Student: The target is a DNA-binding transcriptional repressor of flagellar, motility and chemotaxis genes from Phyllobacteriaceae, possibly just one domain of it.

Target sequence: MNAPLNHPLPLLDLDVLRTFVAIAETGSFTTAANAVFRTPSAVSMQIKKLEDILGRSVFARDARSVTLTTDGEMLLGYARRLLSINREVVSKFIIPDIVGVVRLGSPDDYGERVLHMS

Starting minibinder: SLSESERKQQLWDFRFAYQEVLALVKASDGEKKEAALDKLYDLYEDYMDAYENGDEAGQKAVLKKMVAVLEGYDEEIAAAAKELFKDMLQ

Structure prediction before any mutation:
């Protein structure tokens, strides 16, 4: 147990959750590392950090394959939901190289906003 | 000598390297593939036992045995395993 129970609950890093989901879905630490553009060493640090924060193992001690524990299966469901919300939020603000502001621009783009030159 | 956090990181580094080695063997089509896999599975458990006992020398001995199994199976995979385990074999 890495932290006293009377402290605020920790925040999970979405970057770490993305790595975790990649491992769970590919069944391969190396394939996942490539998919998230990190070294194997960086990925191993991310997963150690994740398990330290949770105080629980999410990957089973299985010689034959990469498998999730029961806690890992539960985390996978939540991780997918959190990443989906993150994707939804980011998509509201990311604008294509061609000016999406014109499409988001109100009918007033012709009038007052042109005068501000912003 | 190593802190508990450093030992846990070392364990995770081993688990990553081991799974890569396992994937290489599984993707190969050499003779005695299943026998090599079975030996690696047993050696994985030996590594975990040595880790749980704080037996660093035992951990290194198991890595050397894994390399030896692979040298008897596929020299290219054995070379890859040596590189993946390099820092752990120091």
């Amino acid at each position: 147990m890495n932290a006293p129970l009377n402290h605020p609950l920790p925040l999970l890093d979405l970057d770490v959750l993305r790595t975790f989901v990649a491992i769970a879905e590919t069944g391969s630490f190396t394939t996942a590392a490539n998919a998230v553009f990190r070294t194997p060493s960086a990925v191993s640090m991310q997963i150690k950090k994740l398990e330290d924060i949770l105080g629980r193992s999410v990957f089973a001690r299985d010689a034959r394959s990469v498998t999730l524990t029961t806690d890992g299966e539960m985390l996978l469901g939540y991780a997918r939901r959190l990443l989906s919300i993150n994707r939804e939020v980011v998509s509201k603000f990311i604008i294509p190289d061609i000016v999406g502001v014109v499409r988001l621009g109100s009918p007033d783009d012709y009038g007052e906003r042109v005068l501000h030159m912003s | 000598s190593l802190s508990e956090s450093e030992r846990k990181q070392q364990l995770w580094d081993f688990r990553f390297a081991y799974q890569e080695v396992l994937a290489l063997v599984k993707a190969s089509d050499g003779e005695k593939k299943e026998a090599a896999l079975d030996k690696l599975y047993d050696l994985y458990e030996d590594y975990m036992d040595a880790y749980e006992n704080g037996d660093e020398a035992g951990q290194k001995a198991v890595l050397k045995k894994m390399v030896a199994v692979l040298e008897g199976y596929d020299e290219e995979i054995a070379a890859a395993a040596k590189e993946l385990f390099k820092d752990m074999l120091q």

Tutor: Both the complexes and the binding outcomes discussed here are computed predictions, not measurements.

Student: In the binder's first helix, E20 hydrogen-bonds to the target's T30 and rests against it. What does E20N do?

Tutor: Predicted affinity falls. Asparagine keeps the hydrogen bond but loses the packing, probably because it is shorter. The starting design remains the parent sequence.

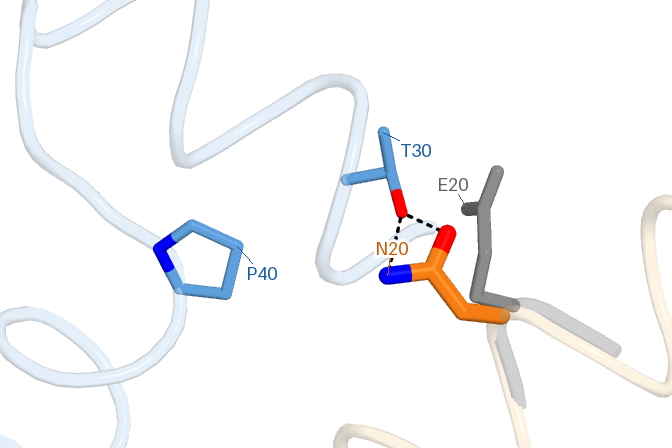
E20N near the target's T30 and P40, with the old side chain gray, the new one orange and target residues blue. In every panel, a dashed line is a polar contact in that particular model; the description keeps to bonds found in a majority of the models.

Student: On the same helix, L22 lies against the target's R64. How does L22M fare?

Tutor: It lowers predicted affinity. Methionine finds no lasting contact, so branched leucine may hold against the arginine better than a flexible chain does.

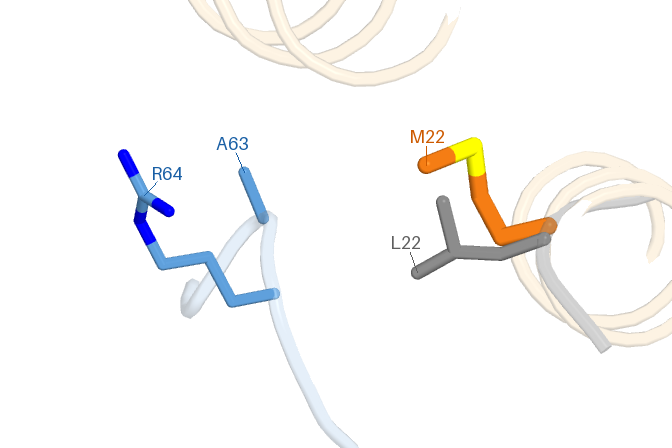
L22M with the target's A63 and R64.

Student: The binder's Q9 hydrogen-bonds to the target's S44 and packs against M45 and K48. What about Q9R?

Tutor: Predicted affinity falls sharply. Arginine still touches M45, but bonds to the target's S41 instead of S44 and leaves K48. Although the binder's Q19 gains a bond to the target's D62 backbone, the longer side chain seems a poor match for glutamine's spot.

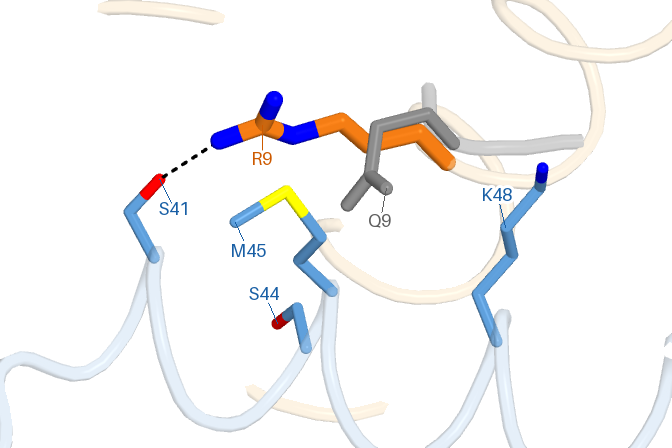
Q9R among the target's S41, S44, M45 and K48.

Student: The binder's D13 also hydrogen-bonds to the target's S44. And D13T?

Tutor: This variant falls in predicted affinity. Threonine only grazes S44, suggesting that its hydroxyl cannot stand in for the carboxylate.

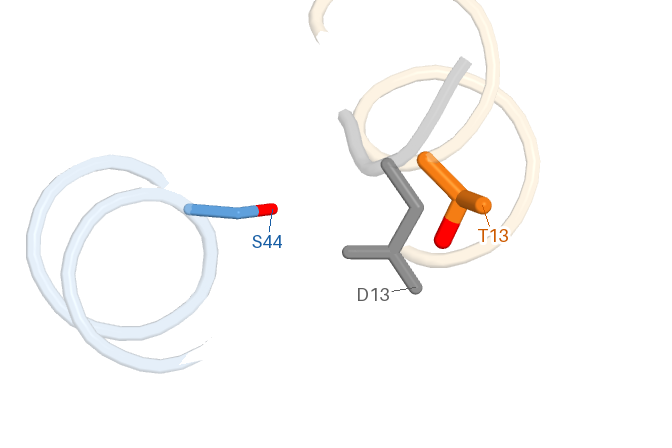
D13T beside the target's S44.

Student: A23, in the binder's first helix, has no regular contact with the target. What happens with A23E?

Tutor: Predicted affinity rises. Glutamate hydrogen-bonds to S28 in a target loop, apparently reaching a partner that alanine could not use. The parent sequence now includes A23E.

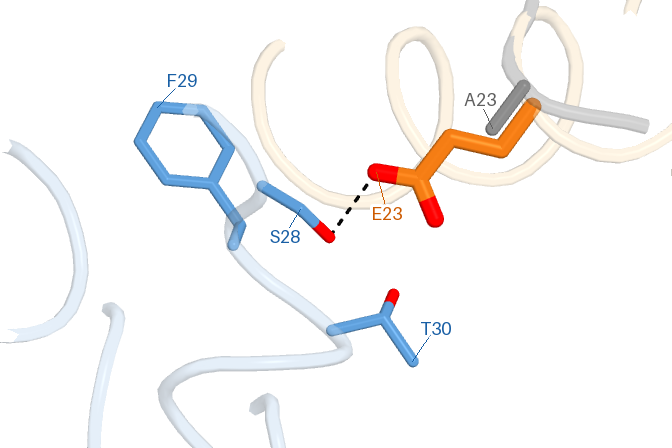
A23E near the target's S28, F29 and T30.

Student: In the binder's second helix, Y41 sits against the target's A63 and R64. What comes of Y41E?

Tutor: There is a large fall in predicted affinity, and the complex can no longer be modelled with confidence. A negative charge near arginine sounds attractive, but the tyrosine's broad ring probably supplies packing that glutamate cannot.

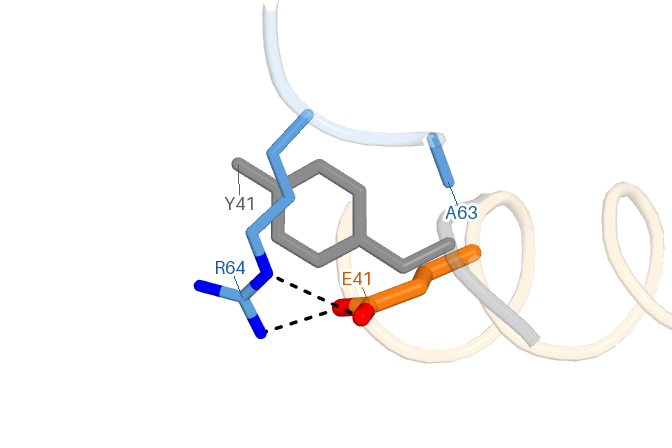
Y41E with the target's A63 and R64.

Student: The binder's Y18 touches the target's A63 and hydrogen-bonds to its backbone. How about Y18L?

Tutor: Predicted affinity falls. Leucine has no hydroxyl and hardly reaches A63, and the binder's L22 loses its contact with the target's R64. The binder's Q19 and Y44 pick up backbone bonds to this loop, but these apparently do not compensate.

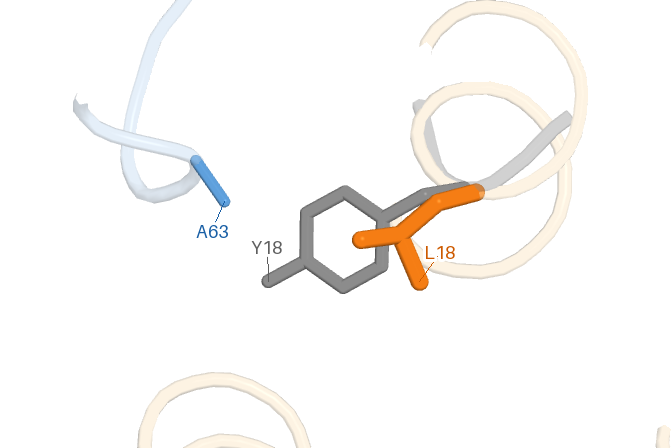
Y18L beside the target's A63.

Student: R15 in the binder hydrogen-bonds to the backbone of the target's F59 and A60. What is the effect of R15I?

Tutor: Predicted affinity is essentially unchanged. Isoleucine gives up those bonds and packs against the target's F29, while the binder's Y44 gains a bond to the target's D62 backbone. The gains and losses may cancel. The parent sequence keeps R15.

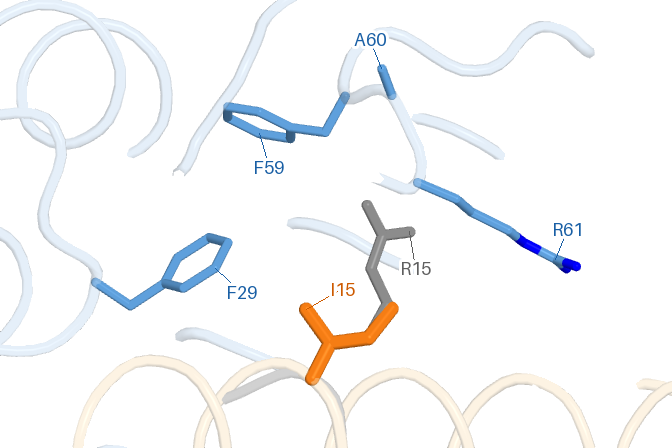
R15I among the target's F29, F59, A60 and R61.

Student: The binder's F16 nestles against the target's F29, P40, V43 and S44. What does F16H do?

Tutor: It brings a steep fall in predicted affinity. Histidine retains only P40. The binder also loses hydrogen bonds from S5 and Q9, along with W12's contact with the target's F59. A smaller, polar ring likely suits this mostly nonpolar patch poorly and unsettles the helix's seating.

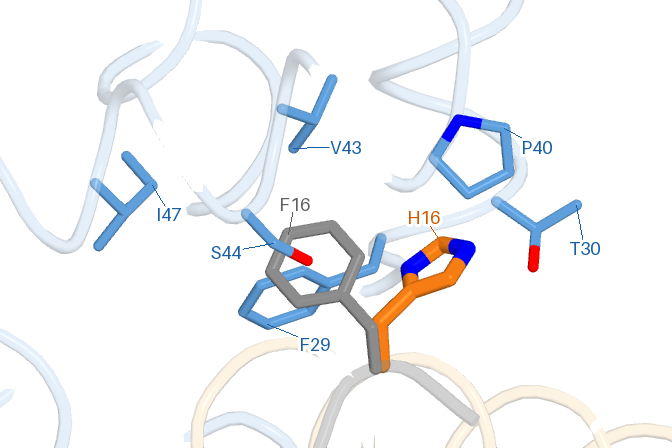
F16H with the target's F29, T30, P40, V43, S44 and I47.

Student: Back at the binder's D13, with its bond to the target's S44, what about D13L?

Tutor: Predicted affinity falls. Leucine leans on the target's S41 but cannot form the side-chain hydrogen bond. Both threonine and leucine give up that bond, which points to it as aspartate's contribution.

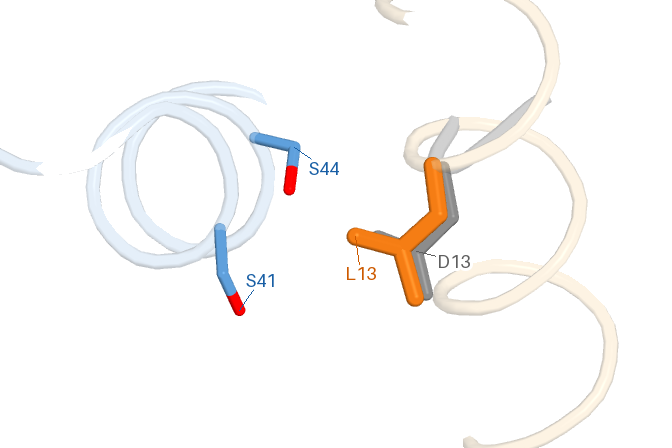
D13L near the target's S41 and S44.

Student: In the current parent sequence, Q9 bonds to the target's S44 and touches M45. How does Q9Y turn out?

Tutor: Predicted affinity falls a long way. Tyrosine rests on the target's K48 instead, and the binder's D13 loses its own bond to S44. Like arginine, tyrosine may be too large to sit where glutamine meets that serine.

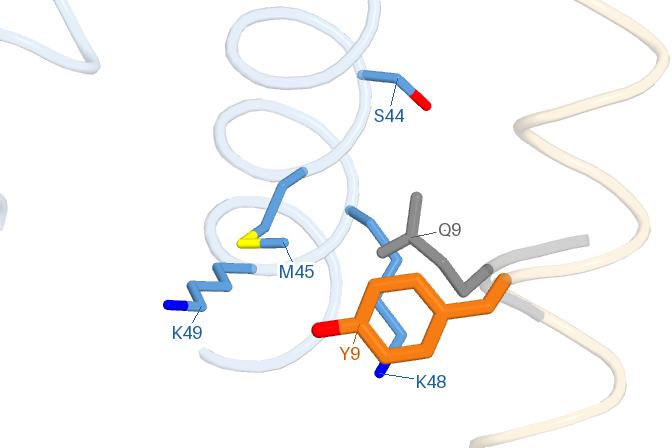
Q9Y among the target's S44, M45, K48 and K49.

Student: The binder's Q19 packs against the target's F29 and V66. What follows from Q19R?

Tutor: The fall in predicted affinity is severe, and the binder's placement becomes uncertain. That leaves no reliable contacts to interpret, though a longer, charged side chain may be hard to fit beside these nonpolar residues.

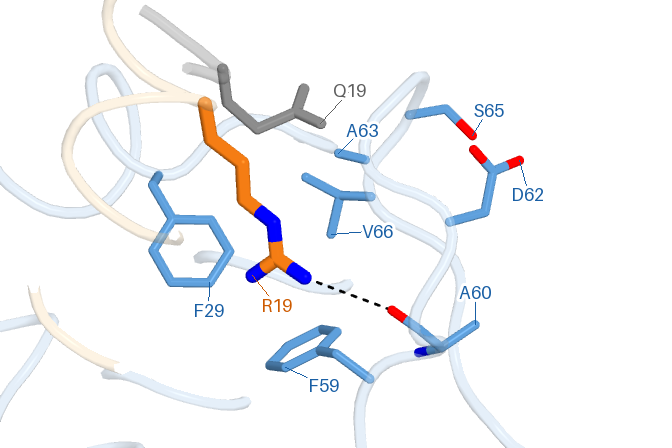
Q19R with the target's F29, F59, A60, D62, A63, S65 and V66.

Student: Near the start of the binder, S5 hydrogen-bonds to the target's K48. And S5M?

Tutor: Predicted affinity falls. Methionine only brushes the lysine, and its extra size presumably cannot replace serine's hydrogen bond.

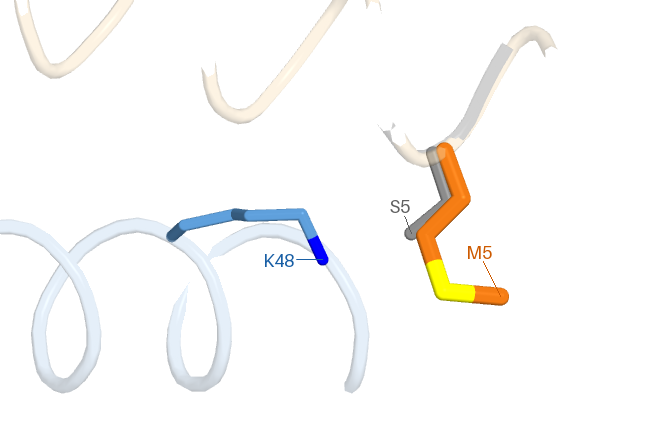
S5M beside the target's K48.

Student: The binder's W12 contacts the target's F29, I47, K48, E51 and F59. What happens with W12D?

Tutor: Predicted affinity falls dramatically, with no trustworthy binding arrangement. Small, charged aspartate probably leaves the nonpolar surface uncovered and may also repel E51.

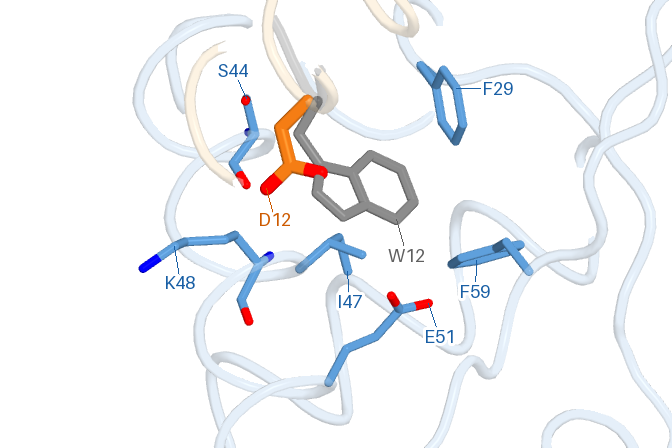
W12D laid onto the earlier design's pose, with the target's F29, S44, I47, K48, E51 and F59.

Student: E52, in the binder's second helix, forms a salt bridge with the target's R61. How does E52I fare?

Tutor: The substitution lowers predicted affinity. Isoleucine scarcely touches R61, and the lost charge pairing is the likely cause.

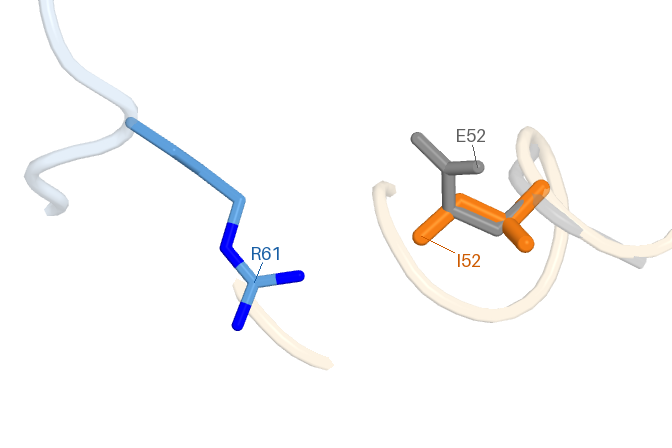
E52I beside the target's R61.

Student: On that helix, the binder's Y44 rests against the target's D62 and A63. What about Y44F?

Tutor: Predicted affinity rises. Phenylalanine keeps both contacts and also packs against the target's R61. Removing the hydroxyl may let the ring settle more snugly, though tyrosine touched R61 in the starting design too, so the contacts only partly explain it. Y44F joins A23E in the parent sequence.

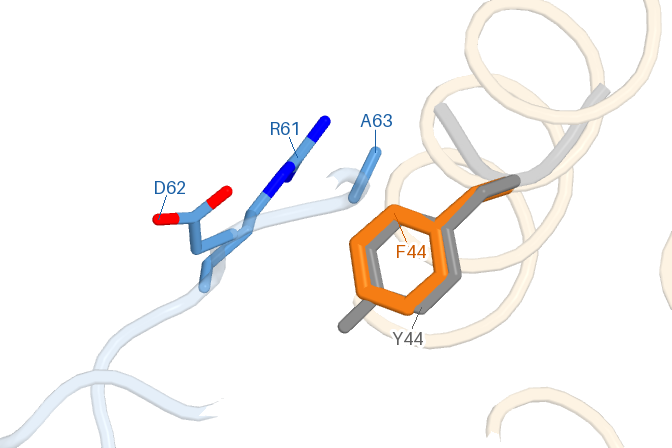
Y44F with the target's R61, D62 and A63.

Student: Returning to the binder's E52 and its salt bridge to the target's R61, what does E52D do?

Tutor: Predicted affinity holds about level. Aspartate preserves the bridge, supporting the idea that charge matters here. The binder's E45 and D49 lose their links to R61, while its W12 and E20 gain hydrogen bonds to the target's E51 and T30, respectively. The parent sequence keeps glutamate.

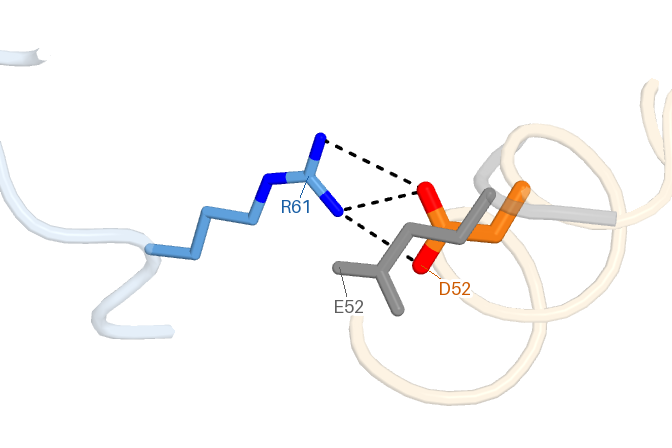
E52D beside the target's R61.

Student: And Q19N, where the binder's glutamine lies against the target's F29 and V66?

Tutor: Predicted affinity stays much the same. Asparagine keeps F29 and loses V66, so the position seems to tolerate a shorter neutral amide far better than arginine. Q19 stays in the parent sequence.

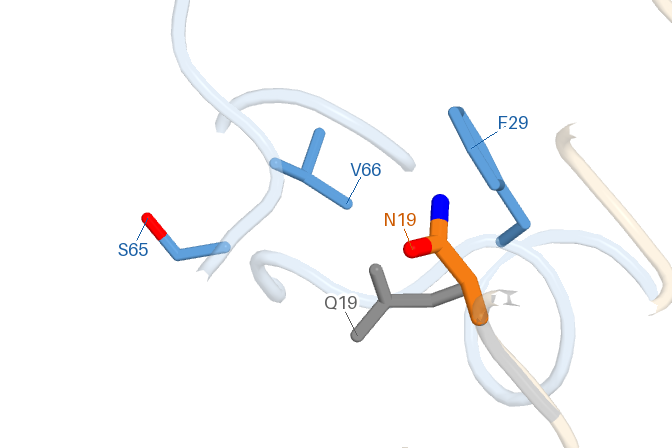
Q19N near the target's F29, S65 and V66.

Student: Which design comes out best overall?

Tutor: The one carrying A23E and Y44F. Its predicted affinity is far above that of the starting design, and its interface is modelled with confidence.

Final sequence: SLSESERKQQLWDFRFAYQEVLELVKASDGEKKEAALDKLYDLFEDYMDAYENGDEAGQKAVLKKMVAVLEGYDEEIAAAAKELFKDMLQ

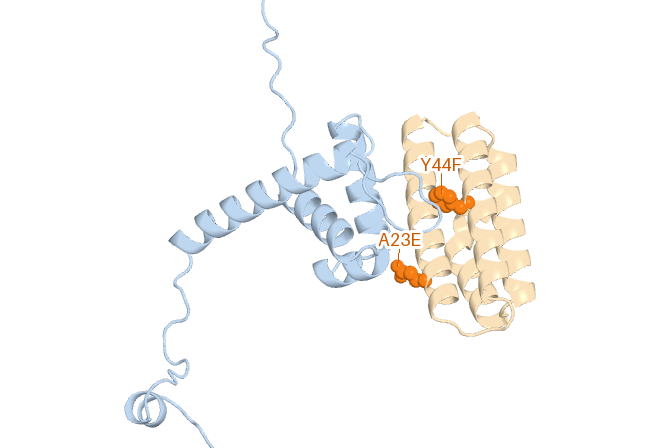
The final complex, with the target pale blue, the binder pale orange and the side chains that differ from the start as orange spheres.

Student: What does this target want from a binder?

Tutor: The predictions favor large aromatic side chains at binder positions 12 and 16, covering the target's nonpolar surface around F29. Beside them, they favor modest polar residues: Q9 and D13 for the target's S44, and S5 for its K48. Glutamate at binder position 23 adds a bond to the target's S28. Glutamate also does better than asparagine at position 20, although that contact does not persist in the final model.

Along the target's loop from R61 to R64, the binder does best with tyrosines at 18 and 41, leucine at 22, phenylalanine at 44 and an acidic residue at 52. Binder position 15 accepts arginine or isoleucine, and position 19 accepts glutamine or asparagine.

The predictions argue most strongly against replacing the binder's W12, F16 or Y41 with smaller polar or charged residues, placing bulky side chains at 9, or putting arginine at 19. They also disfavor trading the polar contacts at 5, 13 and 52 for nonpolar side chains.